Designing a small helical binder for a bacterial N-acetyltransferase

This site on a bacterial N-acetyltransferase poses a problem of mixed chemistry. Prolines and alanines offer small nonpolar surfaces, while the loops around them expose backbone groups and charged side chains. A binder has to cover the former without stranding the latter away from water. All structures and binding effects described here are computed, not measured.

Target sequence: MGELASAIRIIEADPADPAATFAASQYYAELAARFEEGFDPGIGGAVSDPSIVPPRGALLLAMIGDEAVGCGAVTFHDADTAEIKRVWTTPSVRGTGLGRRLIEELEALAAAAGATTVQLDTNRALTEAVAMYRRLGYHEVPAYNDNPYAHHWFAKSLSQSAYGRSDRGASAAWRSRDSR

Starting 69-residue binder: SVEGMNAKELIRLMARALEAGNRELYRKALRRDNELEKDPEFRKEADELAEKFAKVGINSPEYKEFLRN

In silico complex, binder last:
Amino acid sequence: MGELASAIRIIEADPADPAATFAASQYYAELAARFEEGFDPGIGGAVSDPSIVPPRGALLLAMIGDEAVGCGAVTFHDADTAEIKRVWTTPSVRGTGLGRRLIEELEALAAAAGATTVQLDTNRALTEAVAMYRRLGYHEVPAYNDNPYAHHWFAKSLSQSAYGRSDRGASAAWRSRDSR
Amino acid sequence: SVEGMNAKELIRLMARALEAGNRELYRKALRRDNELEKDPEFRKEADELAEKFAKVGINSPEYKEFLRN
Repeated sequence: MGELASAIRIIEADPADPAATFAASQYYAELAARFEEGFDPGIGGAVSDPSIVPPRGALLLAMIGDEAVGCGAVTFHDADTAEIKRVWTTPSVRGTGLGRRLIEELEALAAAAGATTVQLDTNRALTEAVAMYRRLGYHEVPAYNDNPYAHHWFAKSLSQSAYGRSDRGASAAWRSRDSR
Repeated sequence: SVEGMNAKELIRLMARALEAGNRELYRKALRRDNELEKDPEFRKEADELAEKFAKVGINSPEYKEFLRN
């Protein structure tokens, strides 16, 4: 587990790259398999979702070698509130803490962009994700969208000092240049 | 000033500020972008740019040329 976890690199990725489209397809396949009513990517979020493209968003991939083993995205549609979406890890790396690492890196990106709050929604079928978000300090909030696949809406307040002095994970454009 | 920028100019400014690590400029541009979300002409152009870049990618010649102009 320690060796597997240390082999995982989290990178900011181009959504058009083959590794990114592979990760998106795996995410959608898992949703389709797990959601009671299935999953239509056209309703729940397209593979080529423009909201996760810089400068209004960012996509992270977790990589072992050239293989994507996880992903997550953040959008900056609101100057004060960022939204995390598309968090997925392949089963072979579950138990390594990768889901937590991805969320923490996305929170760092949100804080660097100036957000003070992070929101996300999730489906009740994804019980592991719900449990993880609660452990990471997210609290349930009233629905802020009409996503037909969402059953839980979560939010978390971000610390100002965390984004200014982050020592966490993936190389983000903001970390090395955050001069405040 | 962001006040008079069209969608292309504002999105370019946000992208450049992001790459330069200029957090204050990025936030200023993002707030202006948010203010213009109710402007259908602005929103249409901004969404078309984002769709284009989602397809061609941020490492594409199209995206790089956009940042230069």

Each variant is built on the template, the best design so far, and compared with it. Mutations are always in the binder.

What comes of Gly21 to Gln, Asn34 to Ile and Ala50 to Tyr? Gly21 has no steady contact, Asn34 on helix 2 hydrogen-bonds to the backbone of target His77 and Ala79, and Ala50 on helix 3 rests on target Pro50.

Prediction: The trio is expected to enhance affinity and becomes the template. Tyr50 covers target Val53, Pro55 and Arg56, bonding to the arginine's backbone. Ile34 lies against target His77 and Asp78, and Gln21 grazes target Asp167. Extra buried surface may help, though no single mutation can take credit.

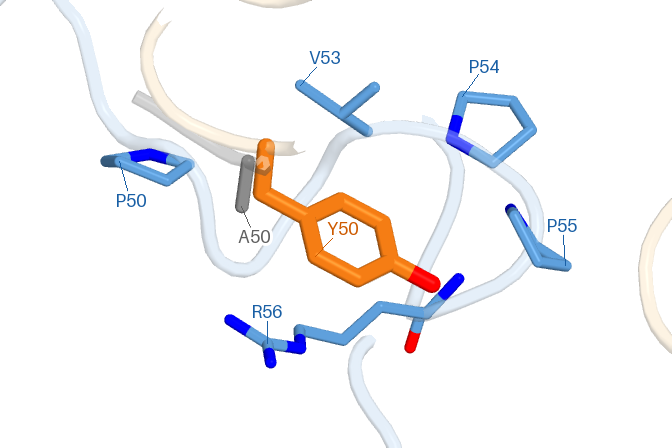
Ala50 to Tyr near target Pro50 and Val53 to Arg56, with the old side chain gray, the new one orange and target residues blue. Each close-up shows one of several predicted models, with close polar atoms joined by dashes; some don't hold up in repeat predictions, and the text doesn't count them.

How about Gln21 to Ile with Glu51 to Asp? The originals only brush target Asp167 and Pro50, respectively.

Prediction: By the model, binding is far less likely. No reliable pose emerges, and such faint contacts do not explain why.

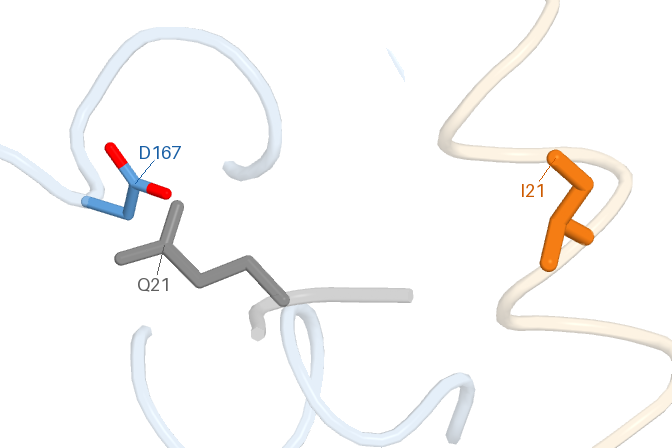
Gln21 to Ile near target Asp167, with the variant overlaid on the earlier pose.

What does Asn59 to Trp do? This loop residue hydrogen-bonds through its backbone to target Asp14.

Prediction: The variant scores below the template. Trp59 keeps that bond and packs against target Asp14 and Arg177, but the binder's Arg23 and Asp47 lose polar contacts. The bulky ring may disturb the fit elsewhere.

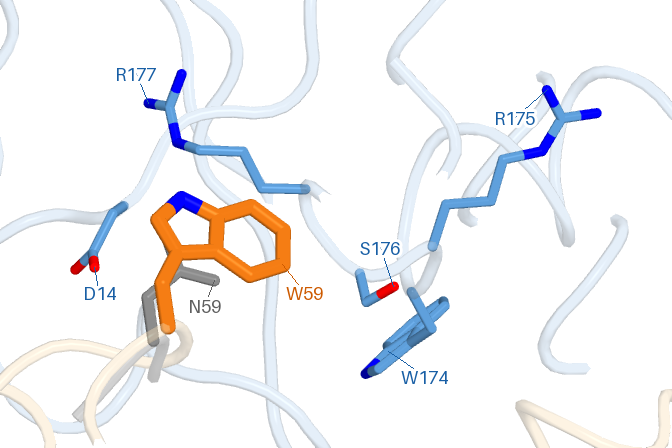
Asn59 to Trp beside target Asp14 and Trp174 to Arg177.

Next door, what about Ile58 to Lys? The isoleucine sits against target Asp14 and Pro54, with a backbone bond to Asp14.

Prediction: Lysine is inferior by the score. It keeps the bond and reaches target Glu12, but the pose shifts, loosening Tyr50 and bringing binder Arg43 near the like-charged target Arg56. Shape probably matters more here than a charge complementary to nearby acids.

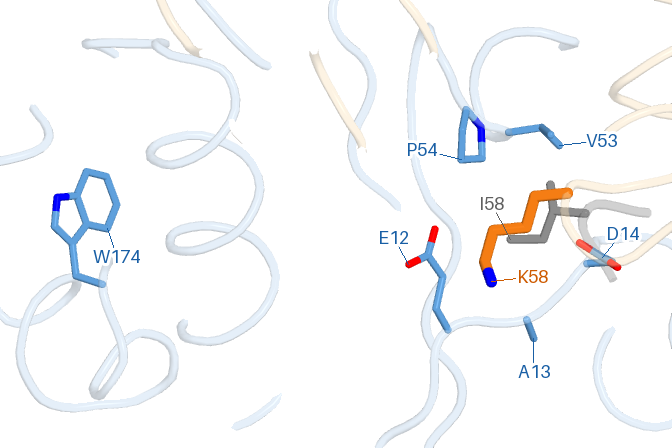
Ile58 to Lys near target Glu12, Asp14 and Pro54.

What follows from Leu30 to Phe and Val56 to Ala? Leu30 nestles against target Phe76, Asp78 and Ala79, while Val56 skims target Ala16.

Prediction: The pair is expected to reduce affinity sharply. Phe30 trades target Ala79 for His77, Ala56 makes no steady contact, and Tyr50 slips off target Val53. The larger ring might nudge the helices out of place.

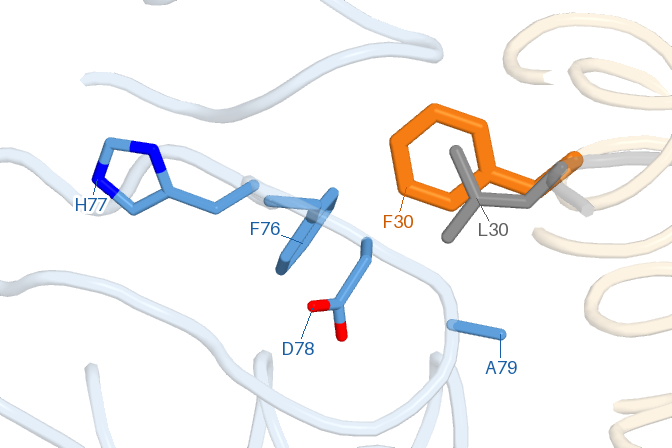
Leu30 to Phe beside target Phe76 to Ala79.

How does Ile58 to Phe compare, at the spot between target Asp14 and Pro54?

Prediction: It scores far below the template. The ring adds target Glu12 and Ala13, but the binder's Arg23, Asp47 and Tyr63 all lose interactions. This suggests a site suited to a compact side chain.

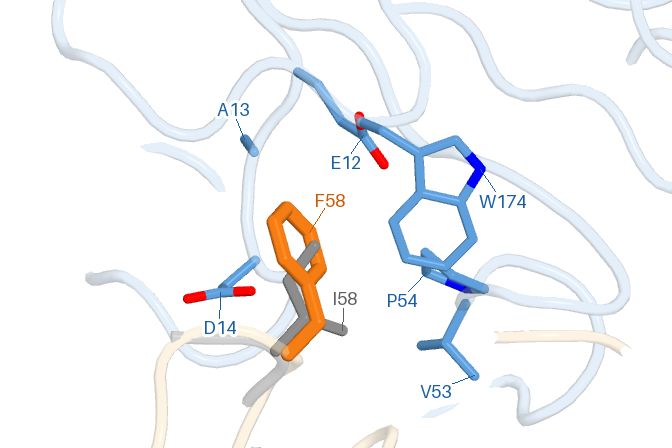
Ile58 to Phe near target Glu12 to Asp14 and Pro54.

What happens with Ala15 to Gly and Gly57 to Asp? Ala15 on helix 1 meets target Pro55, and Gly57 lies at the edge of target Asp14 and Ala16.

Prediction: Binding becomes much less likely, by the model, with no dependable pose. Glycine could weaken the helix, or the new acid could repel target Asp14.

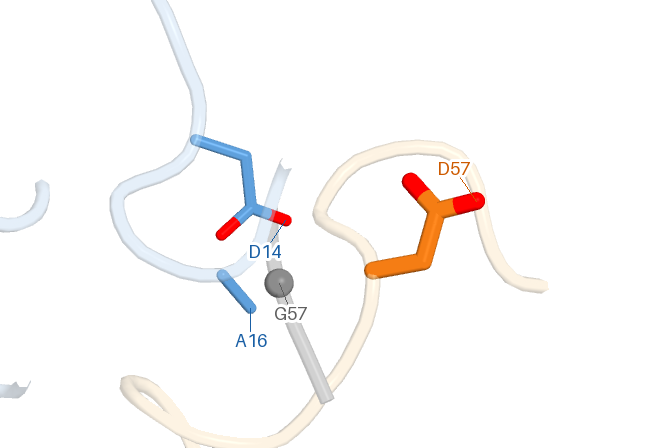
Gly57 to Asp near target Asp14 and Ala16.

And Arg27 to Gln with Gly57 to Asn? Arg27 on helix 2 bonds to the backbone of target Ala79 and Gly114 and forms a salt bridge with Asp80. Gly57 hardly reaches the target.

Prediction: This variant is greatly inferior by the score. Gln27 still bonds to target backbone but has no charge. Asn57 presses on target Asp14, while the binder's Asn59 loses its bond there. Either change could be responsible.

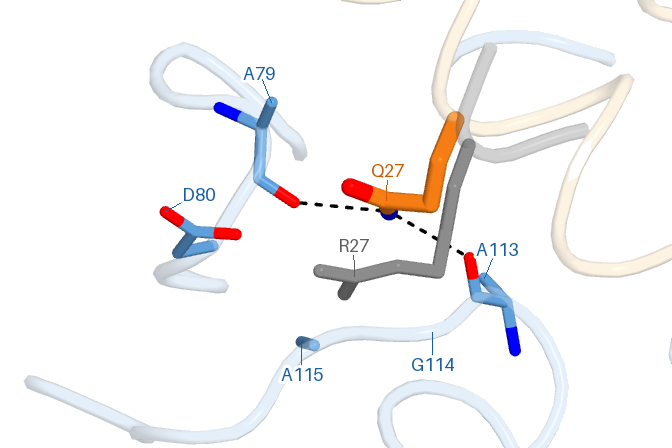
Arg27 to Gln near target Ala79, Asp80 and Gly114.

Where do Arg27 to Tyr, Ile34 to Lys and Lys55 to Val lead? Arg27 has the polar partners just described, Ile34 leans on target His77 and Asp78, and Lys55 grazes target Ala16.

Prediction: Together they are expected to reduce affinity. Tyr27 merely packs against target Ala113, and Val55 stays peripheral. Lys34 bonds to the backbone of target Phe76 but approaches Arg56, where repulsion may offset the gain.

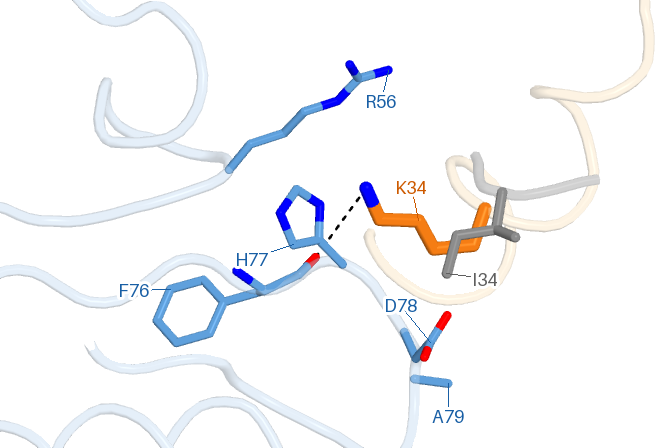
Ile34 to Lys near target Arg56 and Phe76 to Ala79.

What of Tyr26 to Lys, Glu37 to Leu and Asp47 to Glu? Tyr26 bonds to the backbone of target Pro55 and covers Ala113. Glu37 just reaches target Arg56, with which Asp47 forms a salt bridge.

Prediction: The score falls well below the template's. Lys26 retains the bond but leaves target Ala113, Leu37 has no steady partner, and Glu47 scarcely meets target Arg56. Lost ring packing and weaker charge pairing are both plausible causes.

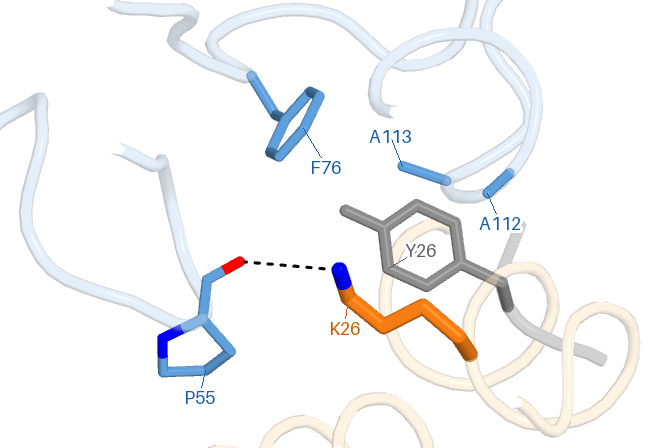
Tyr26 to Lys near target Pro55, Phe76 and Ala113.

How do Arg23 to Trp, Leu30 to Tyr and Ile58 to Tyr fare? Arg23 contacts target Ala111, Ala112 and Gln160, Leu30 the target's Phe76 loop, and Ile58 target Asp14 and Pro54.

Prediction: The model finds binding far less likely and settles on no trustworthy pose. Crowding is a reasonable guess, given the result for Phe58 alone.

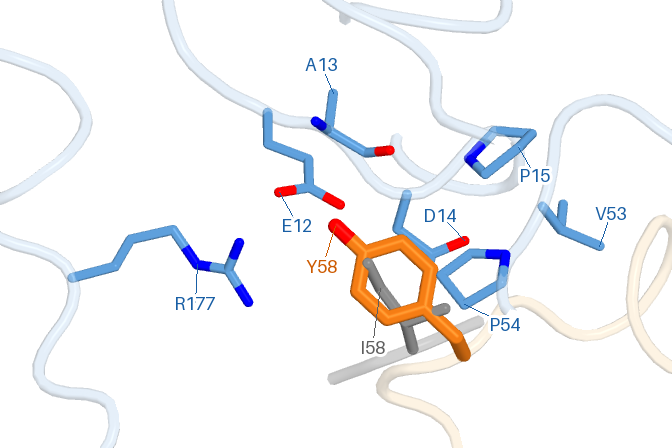
Ile58 to Tyr near target Glu12 to Pro15 and Pro54.

What is the effect of Tyr50 to Trp with Ile58 to Leu? Tyr50 spans target Val53, Pro55 and Arg56, while Ile58 meets target Asp14 and Pro54.

Prediction: A large reduction in affinity is expected. Trp50 spreads onto target Pro50 and Pro54 but lacks tyrosine's hydrogen bond, and Leu58 keeps the same partners. The contacts do not readily explain so large a drop.

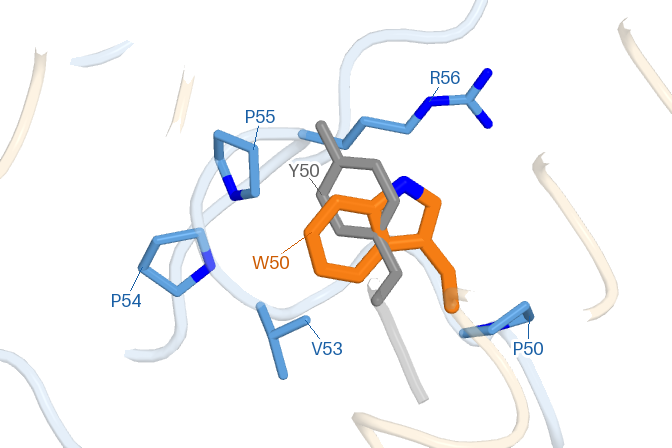
Tyr50 to Trp over target Pro50 and Val53 to Arg56.

What about Arg27 to Phe on its own, where arginine engages target Ala79, Asp80 and Gly114?

Prediction: It is markedly inferior by the score. Phe27 touches only target Ala112, and neighboring binder residues lose contacts too. The position seems to want a long, charged hydrogen-bond donor, which neither ring nor glutamine supplies.

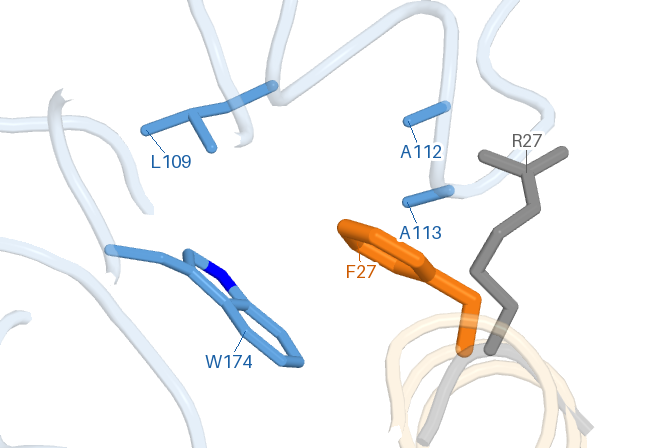
Arg27 to Phe near target Ala112, Ala113 and Trp174, with the old binder overlaid on the new pose.

How does Arg23 to Lys turn out? This helix 2 arginine bonds to target Gln160 and the Ala111 backbone, and rests on Ala112.

Prediction: Lysine scores above the template and is carried forward. It gives up those bonds and lies against target Ala112 and Trp174, while binder Tyr26 also reaches Trp174. The slimmer side chain may allow closer packing, apparently outweighing the loss of the Arg27 and Asp47 salt bridges.

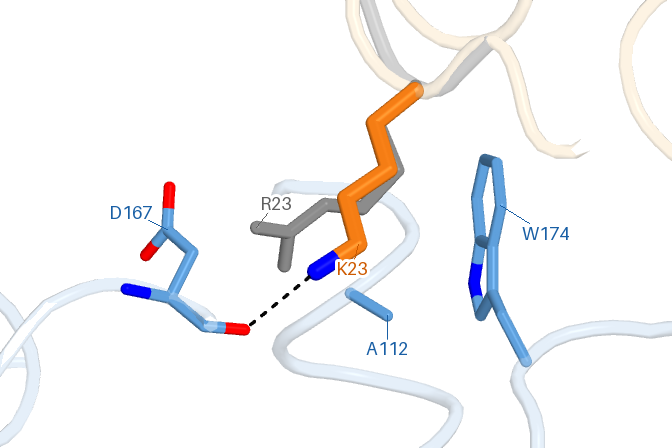
Arg23 to Lys near target Ala112, Asp167 and Trp174, with the old binder overlaid on the new pose.

What do Ile11 to Thr and Glu37 to Asp bring? Ile11 on helix 1 touches target Pro55, and Glu37 now forms a salt bridge with target Arg56.

Prediction: This pair is more likely to bind, by the model, and joins the template. Both keep their partners, and Asp37 adds target His77, although Tyr50 loses its hydrogen bond. The shorter acid may fit more snugly, but its contribution is not isolated.

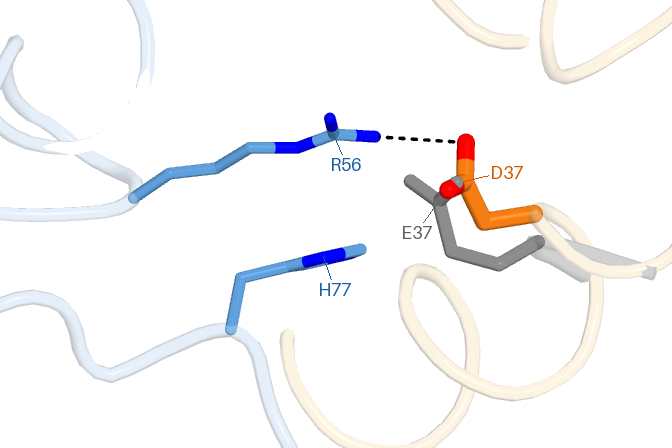
Glu37 to Asp beside target Arg56 and His77.

What results from Ala17 to Met, Tyr50 to Phe and Lys55 to His? Ala17 has no steady contact, Tyr50 covers target Val53, Pro55 and Arg56, and Lys55 brushes target Ala16 and Ser48.

Prediction: The variant scores far lower. Phe50 moves to target Ser48, Asp49 and Pro50, while Met17 and His55 find no lasting partners. Tyrosine's hydroxyl may help position the ring even without a steady bond.

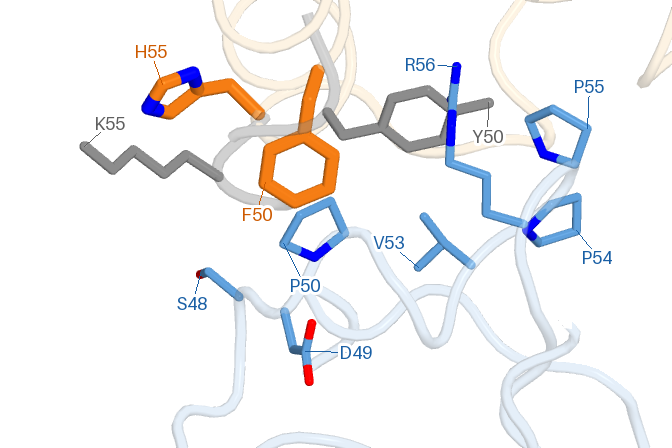
Tyr50 to Phe and Lys55 to His near target Ser48 to Pro50 and Val53 to Arg56.

And what of Tyr26 to Phe, Lys55 to Ser and Tyr63 to Gln? Tyr26 bonds to the backbone of target Pro55 and packs against Ala113 and Trp174. Lys55 skims target Ala16 and Ser48, and Tyr63 skims target Pro54 and Pro55.

Prediction: These are expected to reduce affinity greatly. The pose shifts, Phe26 keeps only target Ala113, and the other two disengage. With the Lys26 variant, this hints that both ring and hydroxyl matter.

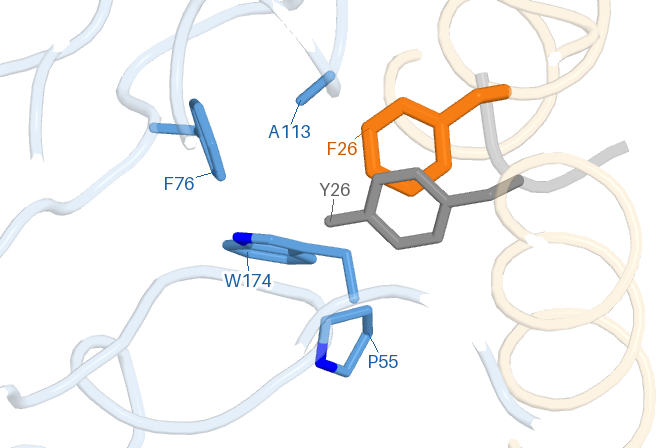
Tyr26 to Phe near target Pro55, Phe76, Ala113 and Trp174.

The best design carries Thr11, Gln21, Lys23, Ile34, Asp37 and Tyr50. It scores far above the start, with a confidently modelled interface.

Final sequence: SVEGMNAKELTRLMARALEAQNKELYRKALRRDIELDKDPEFRKEADELYEKFAKVGINSPEYKEFLRN

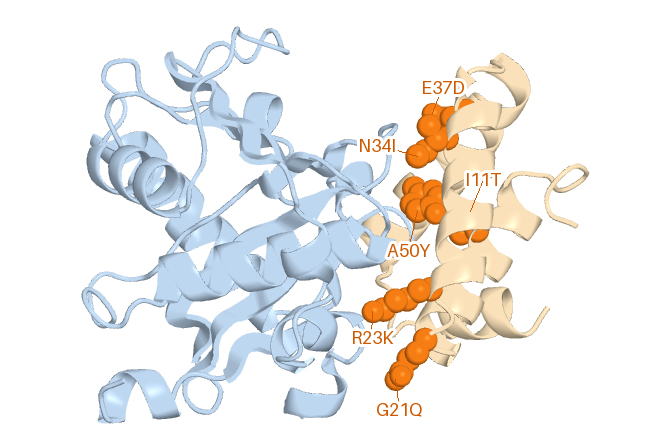
The final complex, with the target pale blue, the binder pale orange and side chains changed from the start as orange spheres.

The predictions favor a binder that surrounds target Pro55 with Thr11, Met14, Leu18, Tyr26 and Tyr50, and meets target Trp174 with Leu18, Lys23 and Tyr26. Short acids at binder positions 33 and 37 pair with target Arg56, with nonpolar Ile34 against the His77 loop. Binder Arg27 and Arg31 supply hydrogen bonds to target backbone around Ala112 and Gly114, and Arg31 pairs with target Asp80. Compact Ile58 and the Asn59 backbone hold target Asp14.

The predictions disfavor aromatic rings at binder positions 27, 58 and 59. With less certainty, since other mutations came along, they also argue against replacing Tyr26, Leu30, Tyr50 or Gly57, or placing positive charge near target Arg56.